The target is a GyrI-like small molecule binding domain-containing protein from Bacillaceae.

Target sequence: MKKVETKPLKTHDHRKIHKNIYQMKQGNTMIQELPALKFVSQRMVTSYHMEWDGHPEPKDEKWIAWKVANQLKQITKKELAYKFKRMPPEIVWHKKDKNGKWIVDQMLLVADCVTDAMYDRAIEKVKKNLRVNELPKITFVKTKPTLCAQIFHLGHYRDTKESLRKLTSELEEKGYHAIGAHREIYLKPAMACYPPEKCETIIRVKVEKVE

Starting minibinder sequence: MTEEEKIVEYLFADAKDTEDEELYELTKELDKFVKSGKKVDKKKLEKFLDDIMDEIGDVGDLAFFMDVKKELLERQ

Here is the predicted structure of the unmutated complex.
């Protein structure tokens, strides 16, 4: 077992730091301004439709963003003594292409202390480790505070459309419009140890008040 | 090669790719546990396996590890 008597670095869990947007009760709808956040994002065309079953990454594209995010974890730990926990993947579901595959952004939240320079070094380390000159399109995304609505979905991943409809209905009742593609945050995916009825997903959309 | 032996091999590679000393040490401990065949307290094992899961940097390795984690916990 891991030694507990050493003084390990404190692990910063950004789900706890941002608990107002990552910790919710089933069925609750919340409208709130998200803070400025930083992500490693990879644009992908994927055959994952709404049937995420916990198996390996899509065979038609590799999720290199995980490797970049993990390098950033090592960089902040080494250079800033700041250890942060891996965050649940977030997927923005944009649209289907002509072949019926989804165009998505697969995103991983990273710590606020990550800089452009650290991101650039993480990219170079991943290239070196993979022995390649080029990576798939990956970006460092820095968001501005944004008004969003979200709903917590407990249950089968096939049922998220029902929760999205509930969210949309409640938004209309409160005088808000959803804007753009929805985001799903897979807190507890259907992978090992989470039977479908125990899965936890946050569904989030950008909103604006109807005037 | 057993599934447990495969995942240990993958996790060593993952730790090397990311230069993650913590994942490397956790993986050494997992290797010892798997080879020992010993039964341990399920709650302590789950905590240990969750610590490993939190350090995994490859999505394919994570998915595979989750399957192995389920089987290891059921075996206790």
């Amino acid at each position: 077992m891991k030694k507990v008597e050493t003084k390990p670095l404190k692990t910063h869990d950004h789900r706890k730091i941002h608990k107002n947007i990552y910790q919710m009760k089933q069925g609750n709808t919340m409208i709130q301004e998200l803070p400025a956040l930083k992500f490693v994002s990879q644009r992908m065309v994927t055959s994952y439709h709404m049937e995420w079953d916990g198996h390996p990454e899509p065979k038609d594209e590799k999720w290199i963003a995980w490797k970049v995010a993990n390098q950033l974890k090592q960089i902040t730990k080494k250079e800033l003594a700041y250890k942060f926990k891996r965050m649940p993947p977030e997927i923005v579901w944009h649209k289907k292409d002509k072949n019926g595959k989804w165009i998505v952004d697969q995103m991983l939240l990273v710590a606020d202390c990550v800089t452009d320079a650290m991101y650039d070094r993480a990219i170079e380390k991943v290239k070196k480790n993979l022995r390649v000159n080029e990576l798939p399109k990956i970006t460092f995304v820095k968001t501005k505070p944004t008004l969003c609505a979200q709903i917590f979905h407990l249950g089968h991943y096939r049922d998220t459309k029902e929760s999205l409809r509930k969210l949309t209905s409640e938004l209309e009742e409160k005088g808000y419009h959803a804007i753009g593609a929805h985001r799903e945050i897979y807190l507890k995916p259907a992978m090992a140890c989470y039977p479908p009825e125990k899965c936890e997903t946050i569904i989030r959309v950008k909103v604006e008040k109807v005037e | 090669m057993t599934e447990e032996e495969k995942i240990v091999e993958y996790l060593f590679a993952d730790a090397k790719d990311t230069e993650d000393e913590e994942l490397y040490e956790l993986t050494k401990e997992l290797d010892k546990f798997v080879k020992s065949g010993k039964k341990v307290d399920k709650k302590k094992l789950e905590k240990f396996l969750d610590d490993i899961m939190d350090e995994i940097g490859d999505v394919g390795d994570l998915a595979f590890f989750m399957d192995v984690k389920k089987e290891l916990l059921e075996r206790q």

Every structure here, and every verdict on whether a change strengthens, weakens or preserves binding, is computed rather than measured.

The sequence with binder aspartate 58 changed to glycine is predicted to bind more loosely than the starting design. Asp58 sits in a loop and only grazes the target's Trp66, yet with glycine there the binder cannot be placed reliably. So light a contact does not explain the loss, though glycine may make the loop too flexible, or the negative charge may matter. Asp58 stays.

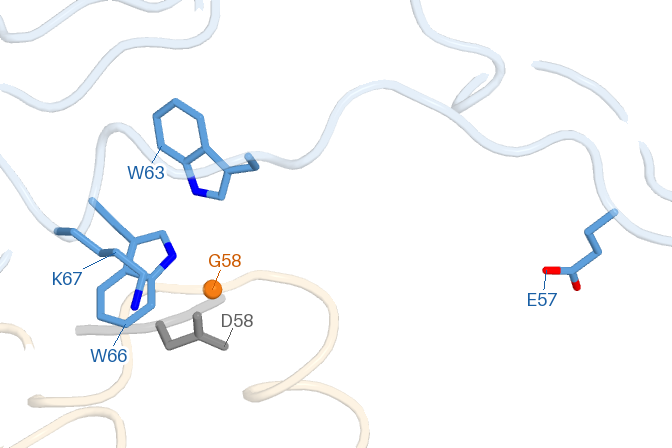
Binder aspartate 58 to glycine, with the old residue in gray, the new one in orange, and the target's Glu57, Trp63, Trp66 and Lys67 in blue. In every panel, a dashed line is a polar contact in that particular model; only those that persist from model to model count as bonds in the text.

The glutamate 55 to tryptophan mutant, set against the starting design, is computed to be a much weaker binder. Glu55, in the binder's third helix, lightly touches the target's Asn70, Lys73 and Lys83, while the mutant has no dependable docked position. A large, rigid ring may fit poorly among these polar side chains, and the change is dropped.

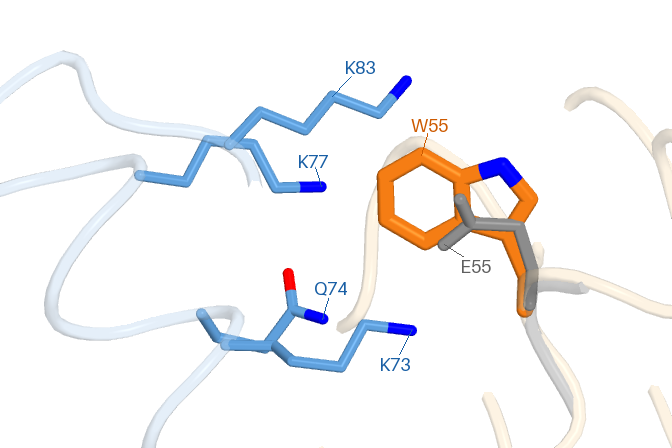
Glutamate 55 to tryptophan, laid onto the earlier design's pose, with the target's Lys73, Gln74, Lys77 and Lys83.

Changing aspartate 17 to glutamine is classed, by prediction, as affinity-enhancing. In the binder's first helix, Asp17 uses its backbone to hydrogen bond to the target's Asn129. The longer, neutral glutamine rests against Asn129 and bonds to that residue's backbone, plausibly because an amide can donate a hydrogen bond where a carboxylate cannot. Elsewhere, binder Glu19 gains a backbone hydrogen bond and a salt bridge to target Lys78, and binder Glu55 pairs with target Lys77, although binder Thr18 loses its packing against target Asn70. Gln17 is carried forward.

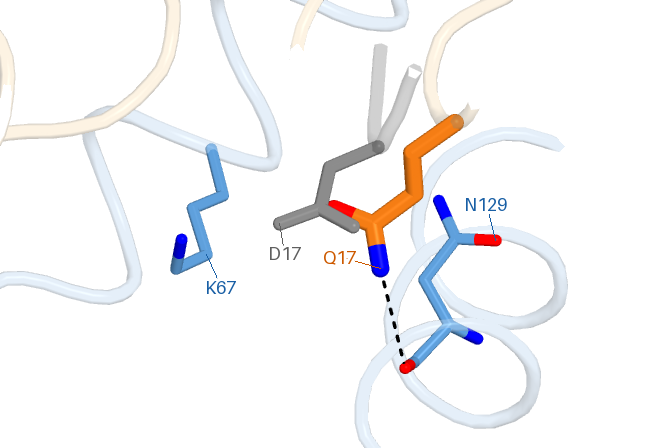
Aspartate 17 to glutamine, with the target's Lys67 and Asn129.

For the glycine 57 to serine mutant, modelled binding is far stronger than that of the best design so far. Gly57, in the loop after the binder's third helix, only brushes the target's Trp66, Lys67 and Asn70, whereas serine settles against Asn70. The binder's Asp54 and Glu55 both gain salt bridges to target Lys73, and the Glu55 backbone bonds to target Asn70. Serine allows fewer backbone conformations than glycine, so it may steady the whole segment against the target. Ser57 is kept.

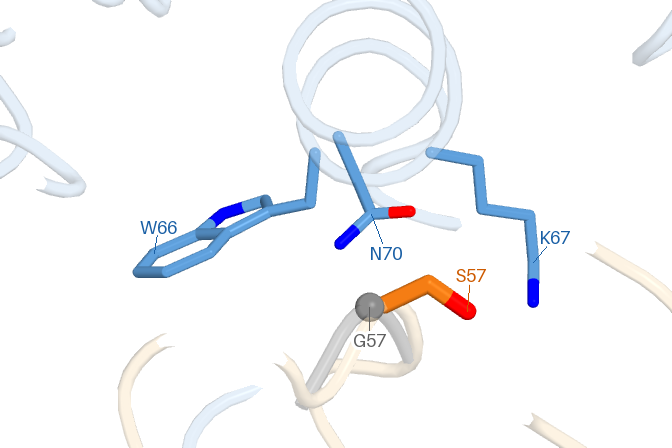
Glycine 57 to serine, with the target's Trp66, Lys67 and Asn70.

Leucine 62 to tyrosine is predicted to be an improvement. Leu62, in the binder's fourth helix, lies against the target's Trp66. Tyrosine holds that contact and also reaches target Met191, while the backbones of binder Asp54 and Ile56 gain hydrogen bonds to target Arg86. The broader ring probably covers this hydrophobic patch more fully. Tyr62 joins the design.

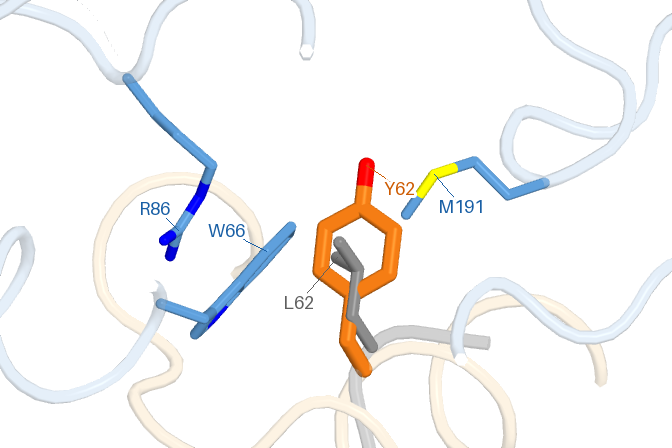
Leucine 62 to tyrosine, with the target's Trp66, Arg86 and Met191.

The sequence containing aspartate 54 to valine is expected to bind much more loosely than the best design so far. From the binder's third helix, Asp54 forms a salt bridge with target Lys73, leans on Lys85 and makes hydrogen bonds with Lys73 and Arg86. With valine, no convincing complex emerges. This basic patch seems to call for the charge and hydrogen bonding of a carboxylate, which valine's side chain lacks. Asp54 is retained.

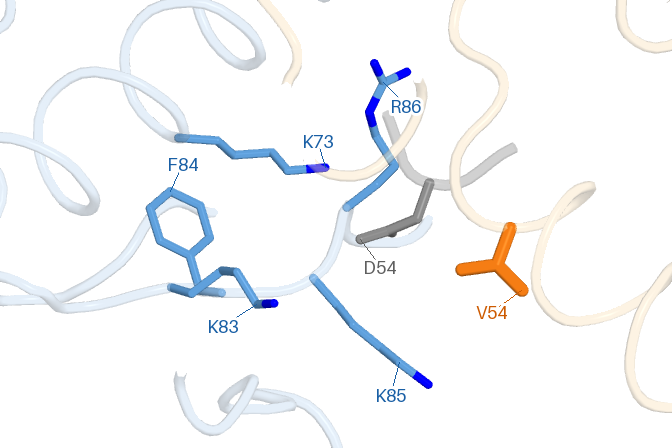
Aspartate 54 to valine, with the target's Lys73, Lys83, Phe84, Lys85 and Arg86.

Set against the best design so far, the serine 57 to glutamate mutant is a far weaker binder in the prediction. Like serine, glutamate lies against target Asn70, and its backbone adds hydrogen bonds to target Trp66 and Asn70. Binder Met66 also reaches target Met191. However, binder Gln17 loses its packing and its backbone hydrogen bond with target Asn129, and the binder's Thr18 backbone releases target Gln71. The longer, charged side chain may shift the binder at the expense of its first helix, so local gains can mislead. Ser57 stays.

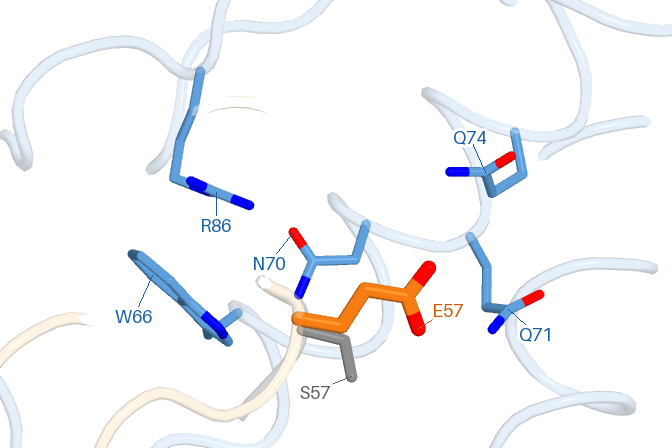
Serine 57 to glutamate, with the target's Trp66, Asn70, Gln71, Gln74 and Arg86.

Glutamate 55 to tyrosine is computed to be affinity-reducing. In the best design so far, binder Glu55 forms salt bridges with target Lys73 and Lys77 and hydrogen bonds to Gln74 and, through its backbone, Asn70. Tyrosine trades these for a hydrogen bond to target Lys83. The binder's Glu22, Ser57 and Met66 gain contacts, but its Gln17 and Thr18 lose backbone hydrogen bonds and its Asp20 loses a salt bridge to target Lys77. As with tryptophan, an aromatic ring seems hard to accommodate here, and the mutant is set aside.

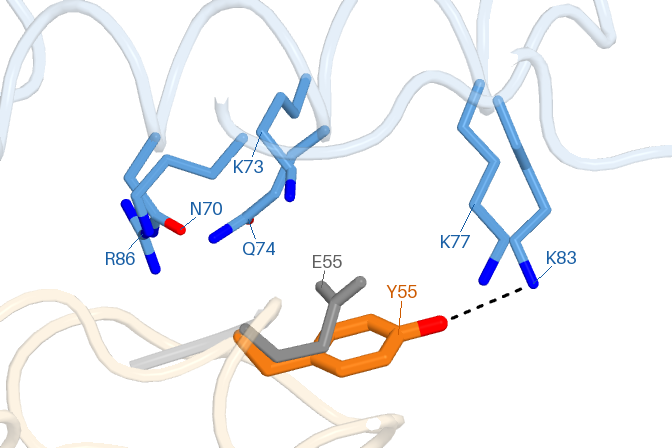
Glutamate 55 to tyrosine, with the target's Asn70, Lys73, Gln74, Lys77 and Lys83.

The next mutant combines valine 59 to arginine with tyrosine 62 to arginine, and its predicted binding is far weaker than that of the best design so far. In the binder's fourth helix, Val59 contacts the target's Pro56, Glu57 and Trp66, and Tyr62 covers the target's Trp66 and Met191. With both arginines, the binder's placement becomes uncertain. Burying charges against this largely nonpolar surface is probably costly, but neither change can be blamed alone. Neither is kept.

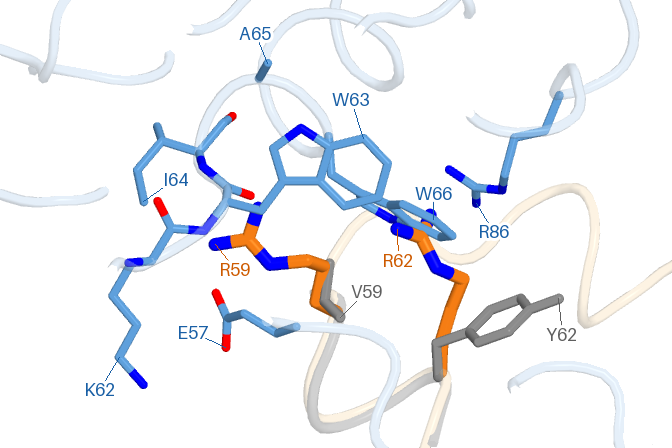
Valine 59 to arginine and tyrosine 62 to arginine, laid onto the earlier design's pose, with the target's Glu57, Trp63, Trp66 and Arg86.

Aspartate 20 to asparagine, together with methionine 53 to alanine, is likely an improvement in predicted binding. In the loop after the binder's first helix, Asn20 preserves aspartate's packing and hydrogen bond with target Gln74, and replaces the salt bridge to target Lys77 with a hydrogen bond. In the third helix, Met53 bonds through its backbone to target Arg86, which Ala53 only skims. Binder Val59 gains contact with target Trp63 and binder Tyr62 with target Arg86, while the binder's Thr18 and Ile56 lose backbone hydrogen bonds. These mixed exchanges do not reveal which change helps, and both are carried forward.

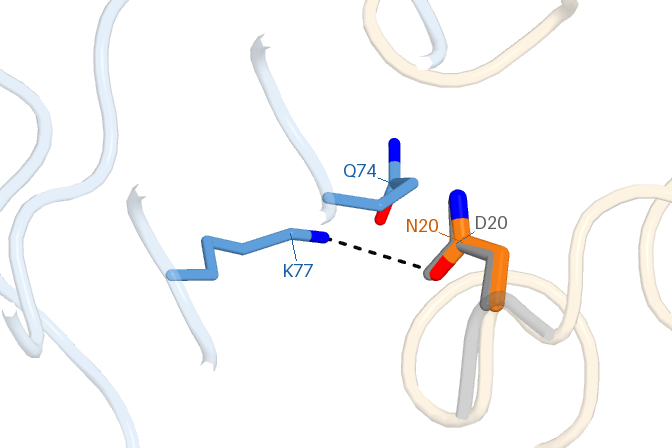
Aspartate 20 to asparagine, with the target's Gln74 and Lys77.

The sequence containing glutamate 55 to lysine is modelled as binding far more loosely than the best design so far. Where binder Glu55 pairs with the target's Lys73 and Lys77, the mutant presents another positive charge and finds no reliable binding arrangement. Repulsion is the likely cause, and Glu55 remains.

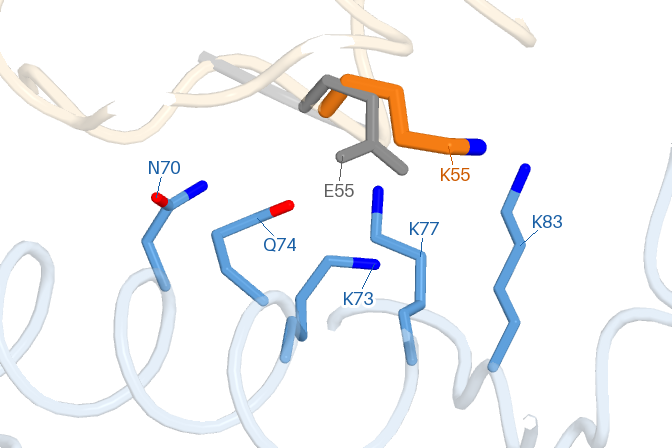
Glutamate 55 to lysine, laid onto the earlier design's pose, with the target's Asn70, Lys73, Gln74, Lys77 and Lys83.

The aspartate 67 to histidine mutant, compared with the best design so far, is predicted to be an equivalent binder. Either residue, in the binder's fourth helix, makes only glancing contact with target Cys193, so there appears to be little to gain or lose. The change is not adopted.

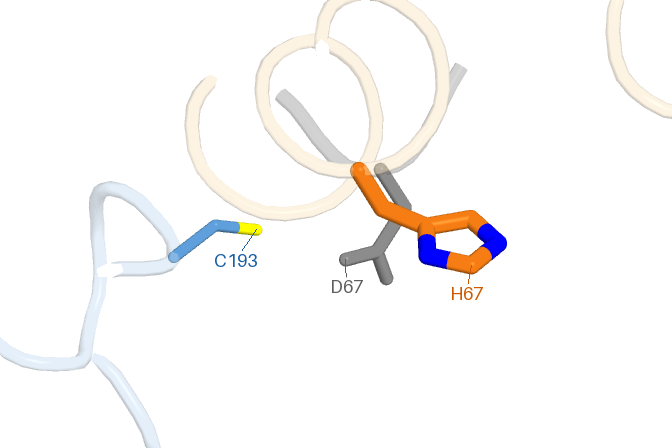
Aspartate 67 to histidine, with the target's Cys193.

Valine 59 to tyrosine receives a computed classification of affinity-neutral. Binder Val59 already sits against the target's Glu57, Trp63 and Trp66, and tyrosine keeps these partners while adding Met191. The site seems to have room for a ring, but more contact does not automatically make a better design. Val59 stays.

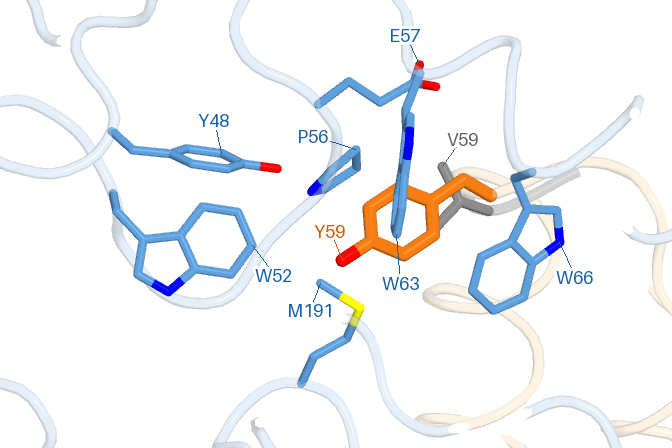
Valine 59 to tyrosine, with the target's Pro56, Glu57, Trp63, Trp66 and Met191.

For glutamate 21 to leucine, expected binding is on par with that of the best design so far. This position in the binder's second helix makes no lasting contact with the target, whichever residue occupies it. Binder Val59 picks up a contact with target Met191, without evident benefit, and the design keeps Glu21.

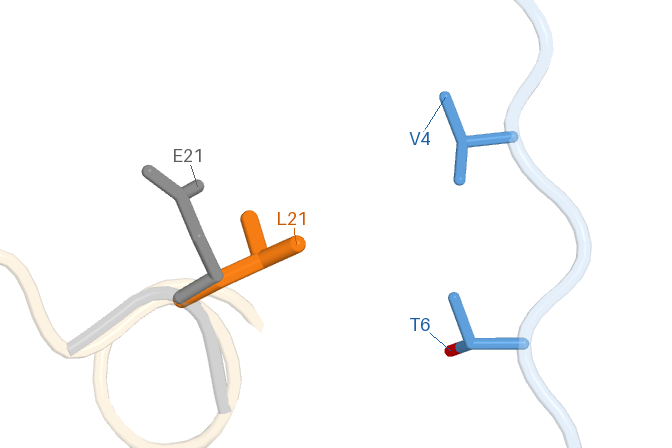
Glutamate 21 to leucine, with the target's Val4 and Thr6.

Aspartate 58 to leucine is predicted to be a large setback. In the best design so far, binder Asp58 forms a salt bridge with target Lys67. Leucine still touches that lysine but cannot pair with its charge, and the bridge from binder Glu55 to target Lys73 also disappears. Taken with the glycine mutant, this suggests that the loop benefits from a short acidic side chain here. Asp58 is retained.

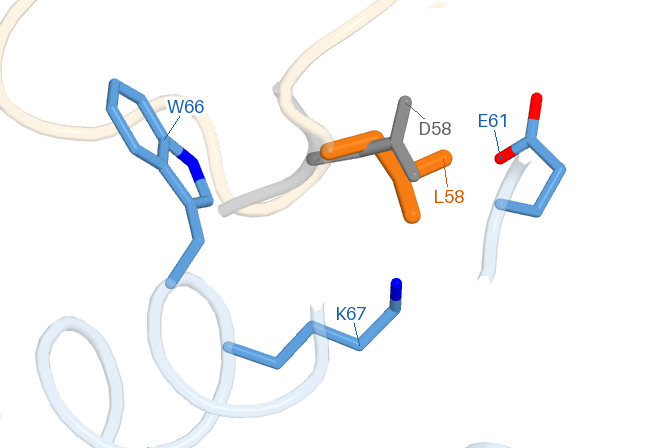
Aspartate 58 to leucine, with the target's Glu61, Trp66 and Lys67.

The sequence containing glutamate 55 to leucine is computed to bind about as tightly as the best design so far. Leucine gives up the salt bridges to target Lys73 and Lys77 and the hydrogen bonds to Asn70 and Gln74, and merely brushes Asn70 and Arg86. The binder's Gln17 and Asn20 also lose hydrogen bonds, while its Ile56 backbone regains one to target Arg86. The contacts do not explain why so much can be lost so cheaply. The result does suggest that tryptophan, tyrosine and lysine suffer more from their own bulk or charge than from the absence of glutamate. Glu55 stays.

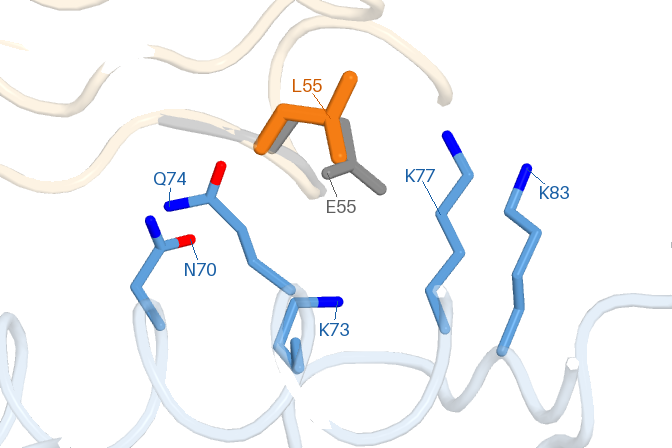
Glutamate 55 to leucine, with the target's Asn70, Lys73, Gln74, Lys77 and Lys83.

Set beside the best design so far, the tyrosine 24 to glutamine mutant is modelled as an equally strong binder. Neither residue, in the binder's second helix, engages the target consistently, which fits the unchanged outcome. Tyr24 is left in place.

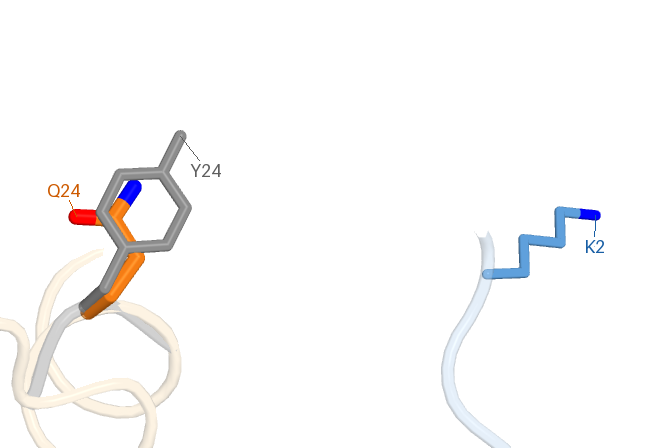
Tyrosine 24 to glutamine, with the target's Lys2.

The mutant pairing threonine 18 to asparagine with tyrosine 62 to leucine is predicted to be affinity-reducing. In the binder's first helix, Thr18 makes only faint contact with the target's Asn70, Gln71, Gln74 and Asn129, whereas asparagine hydrogen bonds to Gln71 and Asn129. Binder Leu62 still meets target Trp66 and Met191 but lacks tyrosine's contact with Arg86, and binder Gln17 loses its backbone hydrogen bond to target Asn129. The earlier advantage of tyrosine over leucine points toward position 62, although Asn18 is not tested alone and may contribute. Both changes are dropped.

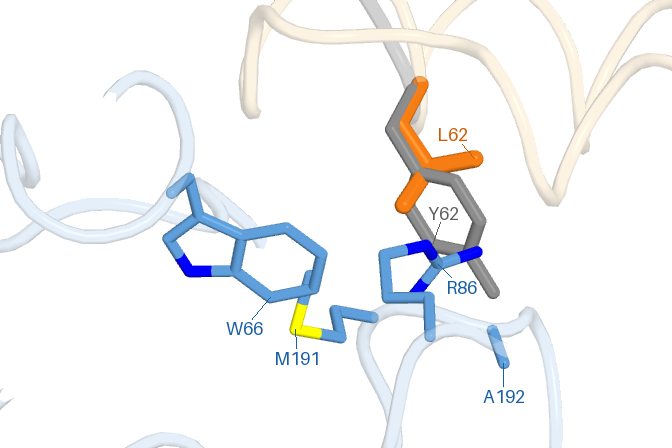
Tyrosine 62 to leucine, with the target's Trp66, Arg86, Met191 and Ala192.

The best design overall carries aspartate 17 to glutamine, aspartate 20 to asparagine, methionine 53 to alanine, glycine 57 to serine and leucine 62 to tyrosine. It is predicted to bind far better than the starting design, and its interface is modelled with confidence.

Final sequence: MTEEEKIVEYLFADAKQTENEELYELTKELDKFVKSGKKVDKKKLEKFLDDIADEISDVGDYAFFMDVKKELLERQ

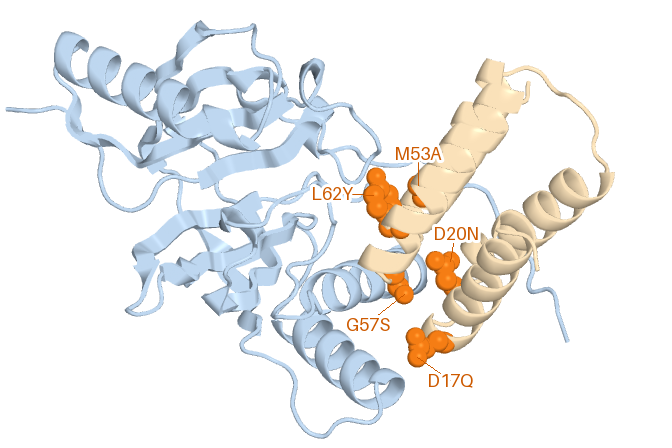
The whole final complex, with the target in pale blue, the binder in pale orange and the side chains that differ from the start as orange spheres.

Against this target, the predictions favor acidic and polar side chains facing the lysine-rich surface. Binder Asp54, paired with target Lys85 and Arg86 in the final design, and binder Asp58, paired with target Lys67, do better than every replacement tried. Between them, binder position 57 favors a small serine against target Asn70, well ahead of either glycine or glutamate. Binder position 55 accepts glutamate or leucine, so its salt bridges appear dispensable. Near the end of the binder's first helix, glutamine is preferred to aspartate at position 17, facing target Asn129. The binder's Glu19, Asn20 and Glu22 extend the polar contacts, although the two glutamates are untested and Asn20 is supported only together with Ala53.

Over the target's Trp63, Trp66 and Met191, the predictions favor hydrophobic or aromatic side chains on the binder's fourth helix: valine or tyrosine at position 59, and tyrosine at 62. The changes tried at binder positions 21, 24 and 67, which have little or no contact with the target, make little difference. The binder choices to avoid are valine at 54, an aromatic ring or a positive charge at 55, glycine or glutamate at 57, glycine or leucine at 58, and arginines together at 59 and 62.